# Mutations in a minibinder against a VOC domain-containing protein

The target was a VOC domain-containing protein.

Target sequence: MSTTRSIESVQLSFLSHRQDAVREFYRRVIGLQEIPGAGGERLRFALGEATLSLSPVEEVSRGVRPEYLAIKASAYDDILARLRLAGHHPVCSLPDSLPRVMYVKDPSGNQLAILD

Starting binder sequence: MLSEKEIEALKLVARVMTLAQYPEEVYSLDNIEAKETKEQGNQVEFEVYTKGDKSPRLYRVILVDLDL

This is the structural model for those sequences.
């Protein structure tokens, strides 16, 4: 109830039949803290002071996804290693880029960037 | 606040996403330019132009700084 207005909430969708894969992607591979939800089959994760909320859908739109989430993370190398171990293939900037950045999709096709 | 280097990294991502989403229309990252049009807090908007397109694609980025 009492919240600051500067906190951003990020809303994404996920394919309902991929819920377990999406949960584990954000929880274990990216490393976000899951927030226990009281409503529906939503997935919620702490995103610093903001919240990442993902809602189930039966189909993901084929249209352009004009919004993406970017995470600046000091654990960049650990996240990259976990992504690769989990079978993901992020597109990475050159090793000497400052900052380094990678682009990856979650199991439902949501677009994610991670910056060093 | 976002640094100039962070903005350039986010532009690169938007260009890569455009290349990946429209492979039949865009052949090379060199043909894709991103221009920052708005920065408000931790959100940035880019206009992404591809050679031969009539209008830009709009991208909105929400950047979150985490201790992960």
């Amino acid at each position: 109830m009492s919240t600051t207005r500067s906190i951003e909430s990020v809303q994404l969708s996920f394919l309902s039949h991929r819920q377990d894969a999406v949960r584990e992607f954000y929880r274990r591979v990216i490393g976000l803290q899951e927030i226990p939800g009281a409503g529906g089959e939503r997935l919620r994760f702490a995103l610093g002071e903001a919240t990442l909320s993902l809602s189930p859908v039966e189909e993901v739109s084929r249209g352009v996804r004009p919004e993406y989430l970017a995470i600046k993370a000091s654990a960049y190398d650990d996240i990259l290693a976990r992504l690769r171990l989990a079978g993901h293939h992020p597109v990475c900037s050159l090793p000497d880029s400052l900052p380094r950045v990678m682009y990856v999709k979650d199991p439902s096709g949501n677009q994610l960037a991670i910056l060093d | 606040m976002l640094s100039e280097k962070e903005i350039e990294a986010l532009k690169l991502v938007a260009r890569v996403m455009t290349l990946a989403q429209y492979p039949e229309e865009v052949y090379s990252l060199d043909n894709i330019e991103a221009k920052e049009t708005k920065e408000q807090g931790n959100q940035v908007e880019f206009e992404v132009y591809t050679k031969g397109d009539k209008s830009p694609r709009l991208y909105r980025v929400i950047l979150v700084d985490l201790d992960l």

All structures and binding outcomes described here were computed predictions, not measurements.

## Trial 1: L10→F, V13→T, D65→V

In terms of predicted binding, L10→F, V13→T and D65→V made the binder inferior to the starting design. In binder helix 1, F10 lost leucine's contact and backbone hydrogen bond with target Y68. T13 left target Y68, V101 and A113 for Y103 and L115 as the binder shifted. On strand 3, V65 still lay against target K72. The helix's weaker hold on target Y68 may have contributed, and the start remained the working design.

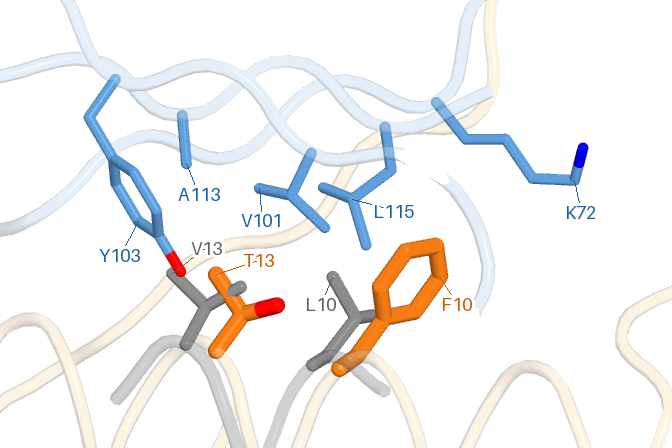
V13→T and L10→F near target K72, V101, Y103 and L115, with the old binder laid onto the new pose (old side chains gray, new orange, target residues blue). In every panel, a dashed line is a polar contact in that particular model; the text counts only contacts that most of the models share.

## Trial 2: A9→F, I62→H

For the A9→F and I62→H variant, predicted affinity declined sharply. No reliable binding geometry emerged. Binder A9 had nestled against target P99, V101 and L115, and I62 on strand 3 against target V10. A bulky ring may have crowded the first site, or polar histidine may have suited the second poorly.

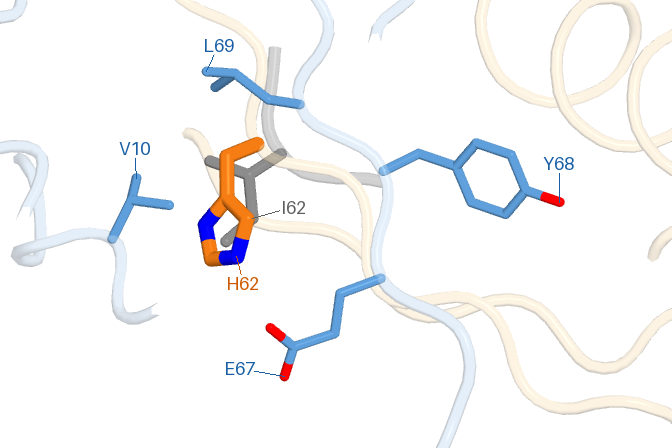
I62→H beside target V10, E67, Y68 and L69.

## Trial 3: V13→K, L63→I, V64→T

With V13→K, L63→I and V64→T, modelled binding went down. Binder K13 hydrogen-bonded to target Q111 but left V101 and A113. On strand 3, I63 moved from target A70 to K72, and T64 bonded to the backbone of target L47 and G48. The binder shifted, and its I62 lost a backbone bond to target Y68. The new polar bonds apparently did not repay the lost packing and strand pairing.

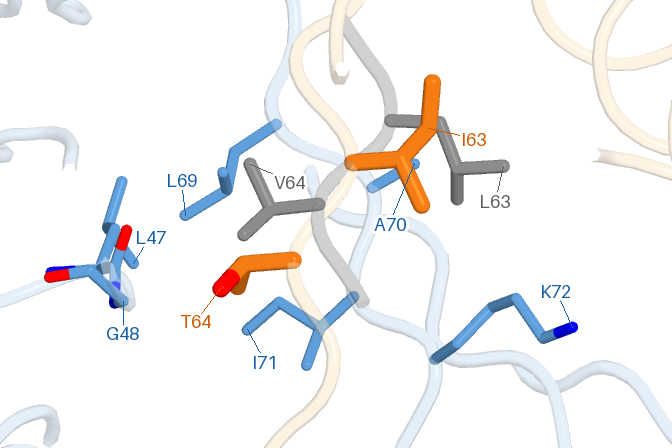
V64→T and L63→I near target L47, G48, A70 and K72.

## Trial 4: K5→R, V13→I, Q21→E

The K5→R, V13→I and Q21→E variant was predicted to bind more tightly than the working design. All three sat in helix 1. I13 kept valine's contacts with target Y68, V101 and A113 and added Y103, suggesting that the extra carbon filled this hydrophobic patch better. R5 settled against target L98, while E21 gave up a hydrogen bond to target Q111 and only grazed R62. All three were carried forward, their separate effects unknown.

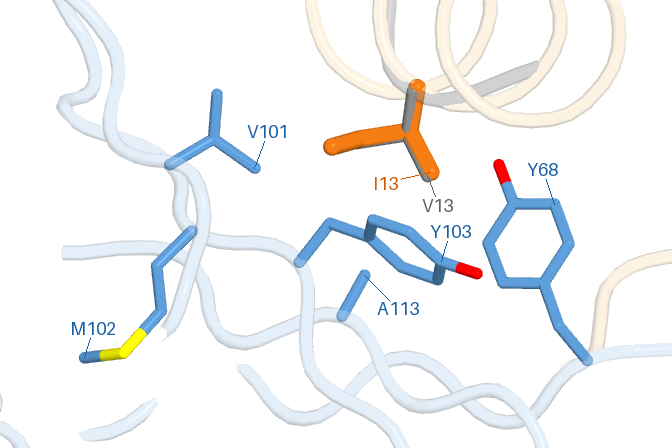
V13→I among target Y68, V101, Y103 and A113.

## Trial 5: L10→Y, F46→Y, L68→F

L10→Y, F46→Y and L68→F made the binder far inferior to the working design in predicted binding. The complex was too uncertain to interpret. Binder L10 had rested on target Y68 and L115, terminal L68 on target L32 and A73, and F46 on strand 2 had only brushed target Y68. Either leucine site may have lacked room for a ring.

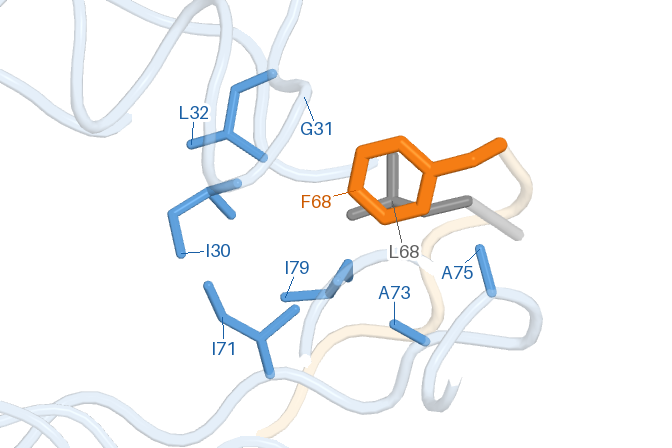
L68→F near target L32, I71, A73 and A75.

## Trial 6: L10→R, E21→R, Y59→F

For the L10→R, E21→R and Y59→F variant, computed affinity fell steeply. The binder could not be placed with confidence. R10 put a charge where leucine had met target Y68 and L115, and R21 risked repulsion from target R62. Either seemed more disruptive than removing the hydroxyl from binder Y59, which had touched target P66, but none was tested alone.

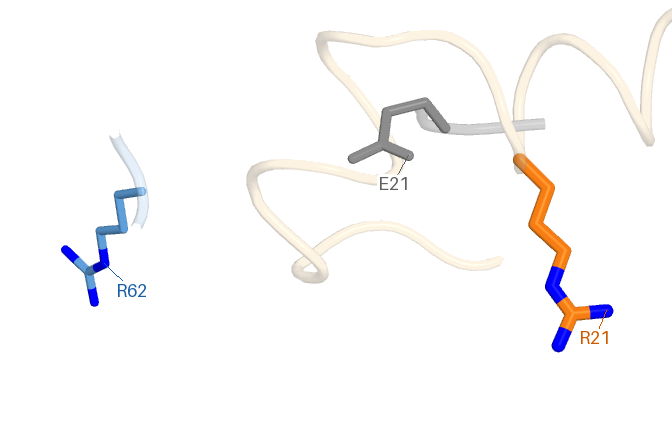
E21→R beside target R62.

## Trial 7: E45→D, Y59→L, V64→I

With E45→D, Y59→L and V64→I, predicted binding went up. On strand 3, I64 kept its contact with target L47 and backbone bonds to A70 and K72, and also reached L69. Binder L59 met target Y68 instead of P66, while D45 on strand 2 skimmed target R65.

The binder also shifted: its I13 gained target L115 and its M17 gained target L112 and A113, although its L10 lost target Y68 and L115. Better hydrophobic fit overall plausibly explained the gain. All three mutations joined the working design.

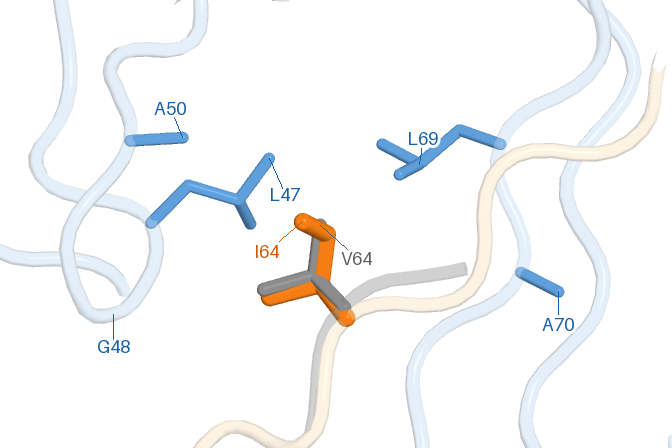
V64→I near target L47, A50, L69 and A70.

## Trial 8: Y22→Q, Q40→Y, N42→I

The Y22→Q, Q40→Y and N42→I variant was predicted to bind far more loosely than the working design. Loop residue Q22 bonded to the backbone of target V64. Y40 on strand 1 met target I7 and E49, while loop residue I42 lost target I7. The binder moved, and its E21 lost the salt bridge to target R62 and hydrogen bond to Q111 that it had by then acquired. Those losses may have outweighed the new contacts.

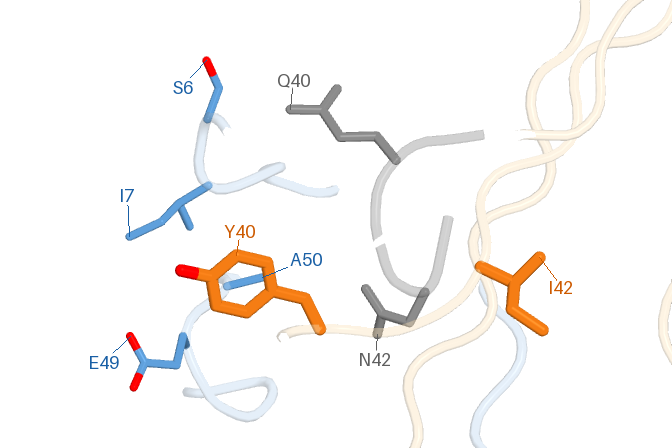
Q40→Y and N42→I near target I7 and E49, with the old binder laid onto the new pose.

## Trial 9: E6→I, I13→L, L66→A

In terms of modelled binding, E6→I, I13→L and L66→A left the binder inferior to the working design. In the helix, I6 gained target P99 and L115, but L13 lost target V101 and L115, suggesting that branching mattered as well as hydrophobicity. In the tail, A66 kept its backbone bond to target K72 but no longer reached L32, L47 or I71, another plausible cost.

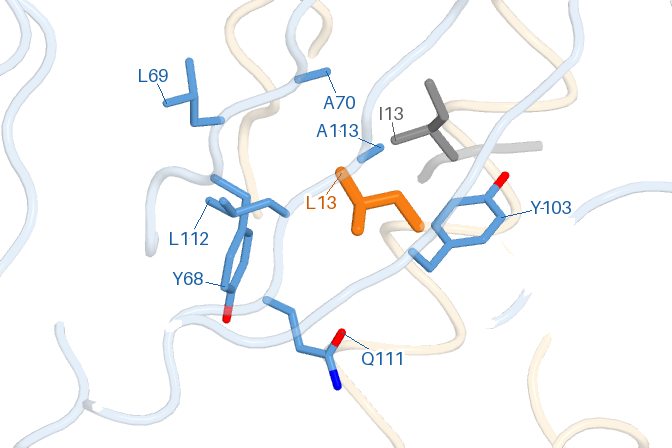
I13→L near target Y68, Y103 and A113.

## Trial 10: M17→F

For the M17→F variant, predicted affinity held steady. This helix position kept target Y68, Q111 and L112, including the backbone hydrogen bond to Q111, and exchanged A113 for Y103. The site seemed to accept a ring about as readily as a flexible hydrophobic chain. The working design retained methionine.

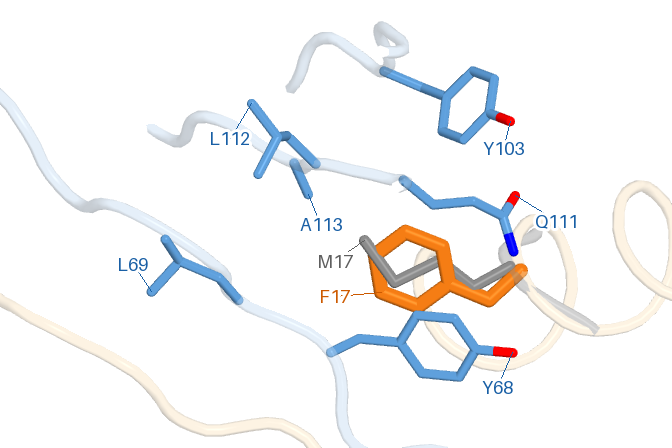
M17→F among target Y68, Y103, Q111 and L112.

## Trial 11: A9→T

With A9→T, computed binding went up. Threonine in helix 1 rested against target P99 just as alanine had, and binder E21 lost its hydrogen bond to target Q111. The contacts did not explain the gain, but it belonged to this mutation alone, and T9 was kept.

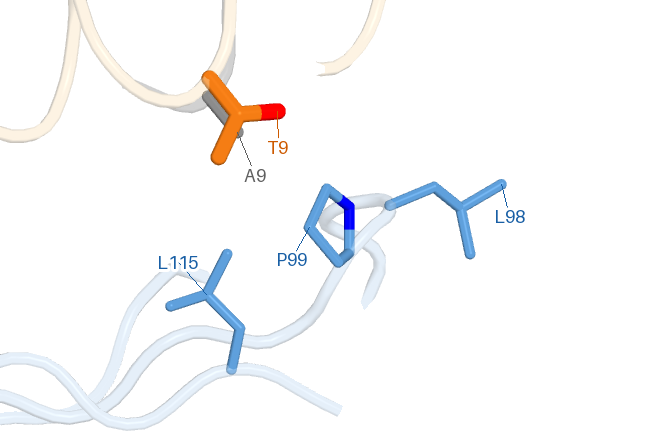
A9→T beside target L98, P99 and L115.

## Trial 12: V61→I, L68→A

The V61→I and L68→A variant was predicted to be tighter than the working design. On strand 3, I61 only brushed target Y68 and A70, as valine had. Binder L68 no longer had a stable contact, and alanine merely grazed target E49. The benefit may have been indirect: binder I13 gained contact with target V101, M17 a backbone hydrogen bond to target Q111, and E21 a hydrogen bond to target Y68. Both mutations were carried forward.

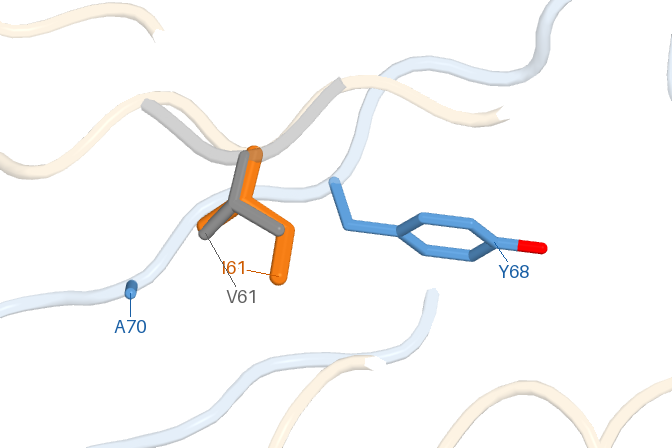
V61→I beside target Y68 and A70.

## Trial 13: E21→V, R60→Q

E21→V and R60→Q made the binder far inferior to the working design in predicted binding. V21 touched target Y68 but could not reproduce glutamate's salt bridge to R62 or hydrogen bonds to Y68 and Q111. On strand 3, Q60 lost arginine's salt bridge to target E67 and backbone bond to P66. Removing both charge pairs probably drove the drop, though their shares could not be separated.

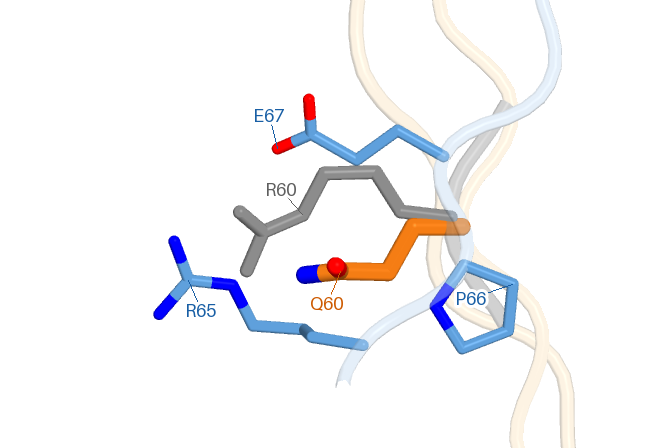
R60→Q beside target R65, P66 and E67.

## Trial 14: L66→V

For the L66→V variant, modelled affinity stayed about level. Valine kept target L47 and I71 and the backbone bond to K72, trading L32 for A73. A somewhat smaller hydrophobic residue appeared sufficient in the binder's tail, but leucine stayed in the working design.

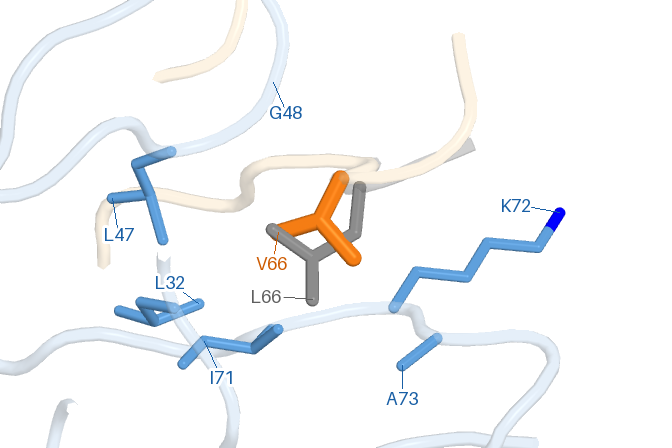
L66→V among target L32, L47, I71 and A73.

## Trial 15: T9→I, Q40→E, L59→W

With T9→I, Q40→E and L59→W, predicted binding went down sharply. Binder I9 still met target P99, W59 still met target Y68, and E40 lost only a faint contact with target R5. Elsewhere, binder E21 lost its hydrogen bond to target Y68, and D45 left target R65. Tryptophan's bulk may have disturbed that region, but these modest changes did not fully explain the drop.

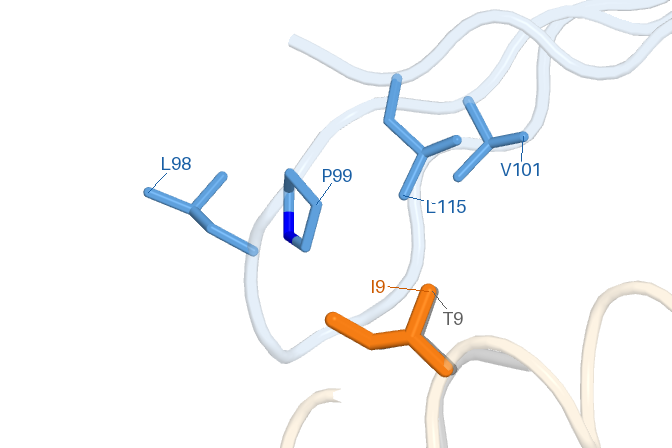
T9→I near target L98, P99, V101 and L115.

## Trial 16: I13→N, Q40→E, I62→A

The I13→N, Q40→E and I62→A variant was predicted to be looser than the working design. N13 hydrogen-bonded to target Y103 but abandoned V101, A113 and L115. Binder A62 preserved the backbone pairing while losing target I7, V10 and E67, and E40 stayed peripheral. Lost hydrophobic contact apparently outweighed new salt bridges from binder E6 and D45 to target K72 and R65, respectively.

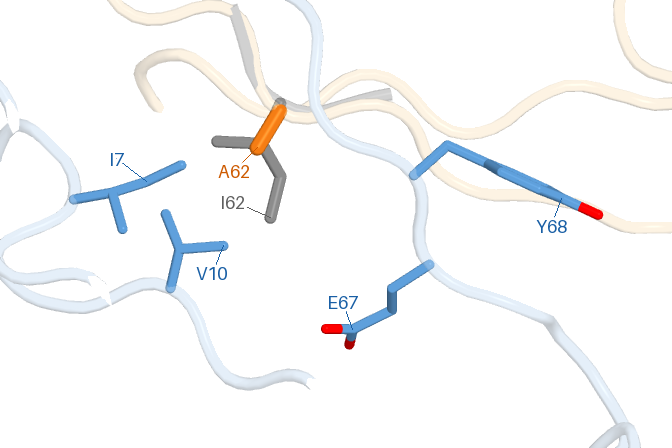
I62→A near target I7, V10, E67 and Y68.

## Trial 17: E21→R, R60→Y, I61→K

In terms of computed binding, E21→R, R60→Y and I61→K left the binder far inferior to the working design. No dependable complex was predicted. The first two mutations removed the partners of target R62 and E67, and binder R21 may also have repelled target R62. Binder I61 had made little target contact, so lysine's role was unclear.

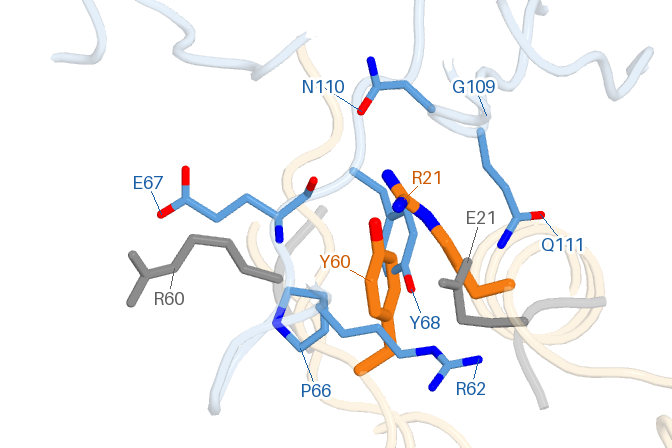
E21→R and R60→Y near target R62, E67, Y68 and Q111, with the variant laid onto the earlier design's pose.

## Trial 18: R60→H, L63→P, D67→N

For the R60→H, L63→P and D67→N variant, predicted affinity declined greatly. H60 kept its backbone bonds but lost the salt bridge to target E67. P63 nearly lost touch with target A70, and proline, lacking an amide hydrogen, may have strained strand 3. In the tail, N67 preserved the hydrogen bonds to target S74, making it the least likely cause. Binder I13 and V16 also lost target Y103.

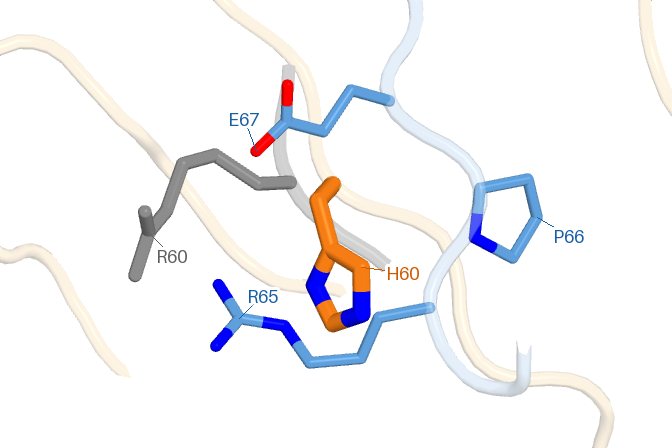
R60→H beside target R65, P66 and E67.

## The resulting design

The best design came from trial 12 and carried K5→R, A9→T, V13→I, Q21→E, E45→D, Y59→L, V61→I, V64→I and L68→A. It was predicted to bind far better than the start, with a confidently modelled interface.

Final binder sequence: MLSEREIETLKLIARVMTLAEYPEEVYSLDNIEAKETKEQGNQVDFEVYTKGDKSPRLLRIILIDLDA

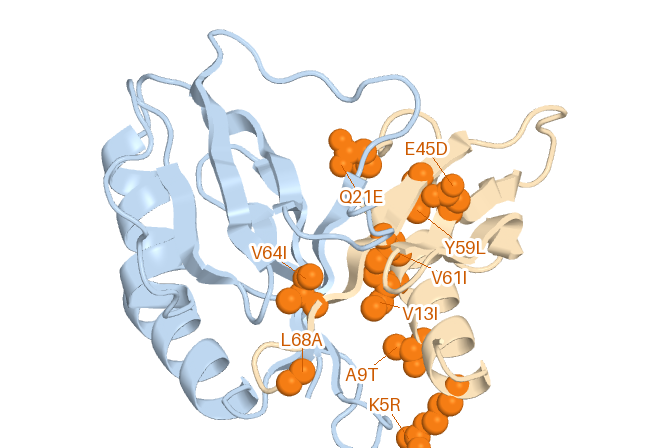
The final complex, with the target pale blue, the binder pale orange and side chains that differ from the start as orange spheres.

## What the predictions favored for this target

The predictions favored a binder strand paired with the target backbone from P66 to K72, through binder positions 60, 62, 64 and 66. Aliphatic side chains accompanied that pairing: isoleucine at 62 against target I7 and V10, isoleucine at 64 against target V10, L47 and L69, and leucine or valine at 66 against target L47 and I71.

On the binder helix, they favored isoleucine at 13 over target V101, Y103, A113 and L115, and methionine or phenylalanine at 17 beside target Y68. Threonine at 9 was the only gain traced to one mutation. Complementary charges completed the interface, with binder E21 facing target R62 and binder R60 facing target E67.

The predictions disfavored removing those charge pairs, placing polar residues or leucine at binder position 13, trimming 62 or 66 to alanine, and putting proline in strand 3. Variants with aromatic residues at binder positions 9 or 10, arginine at 10, or tryptophan at 59 also fared worse. Each of these cautions came from combined mutations, so none was established for a single substitution.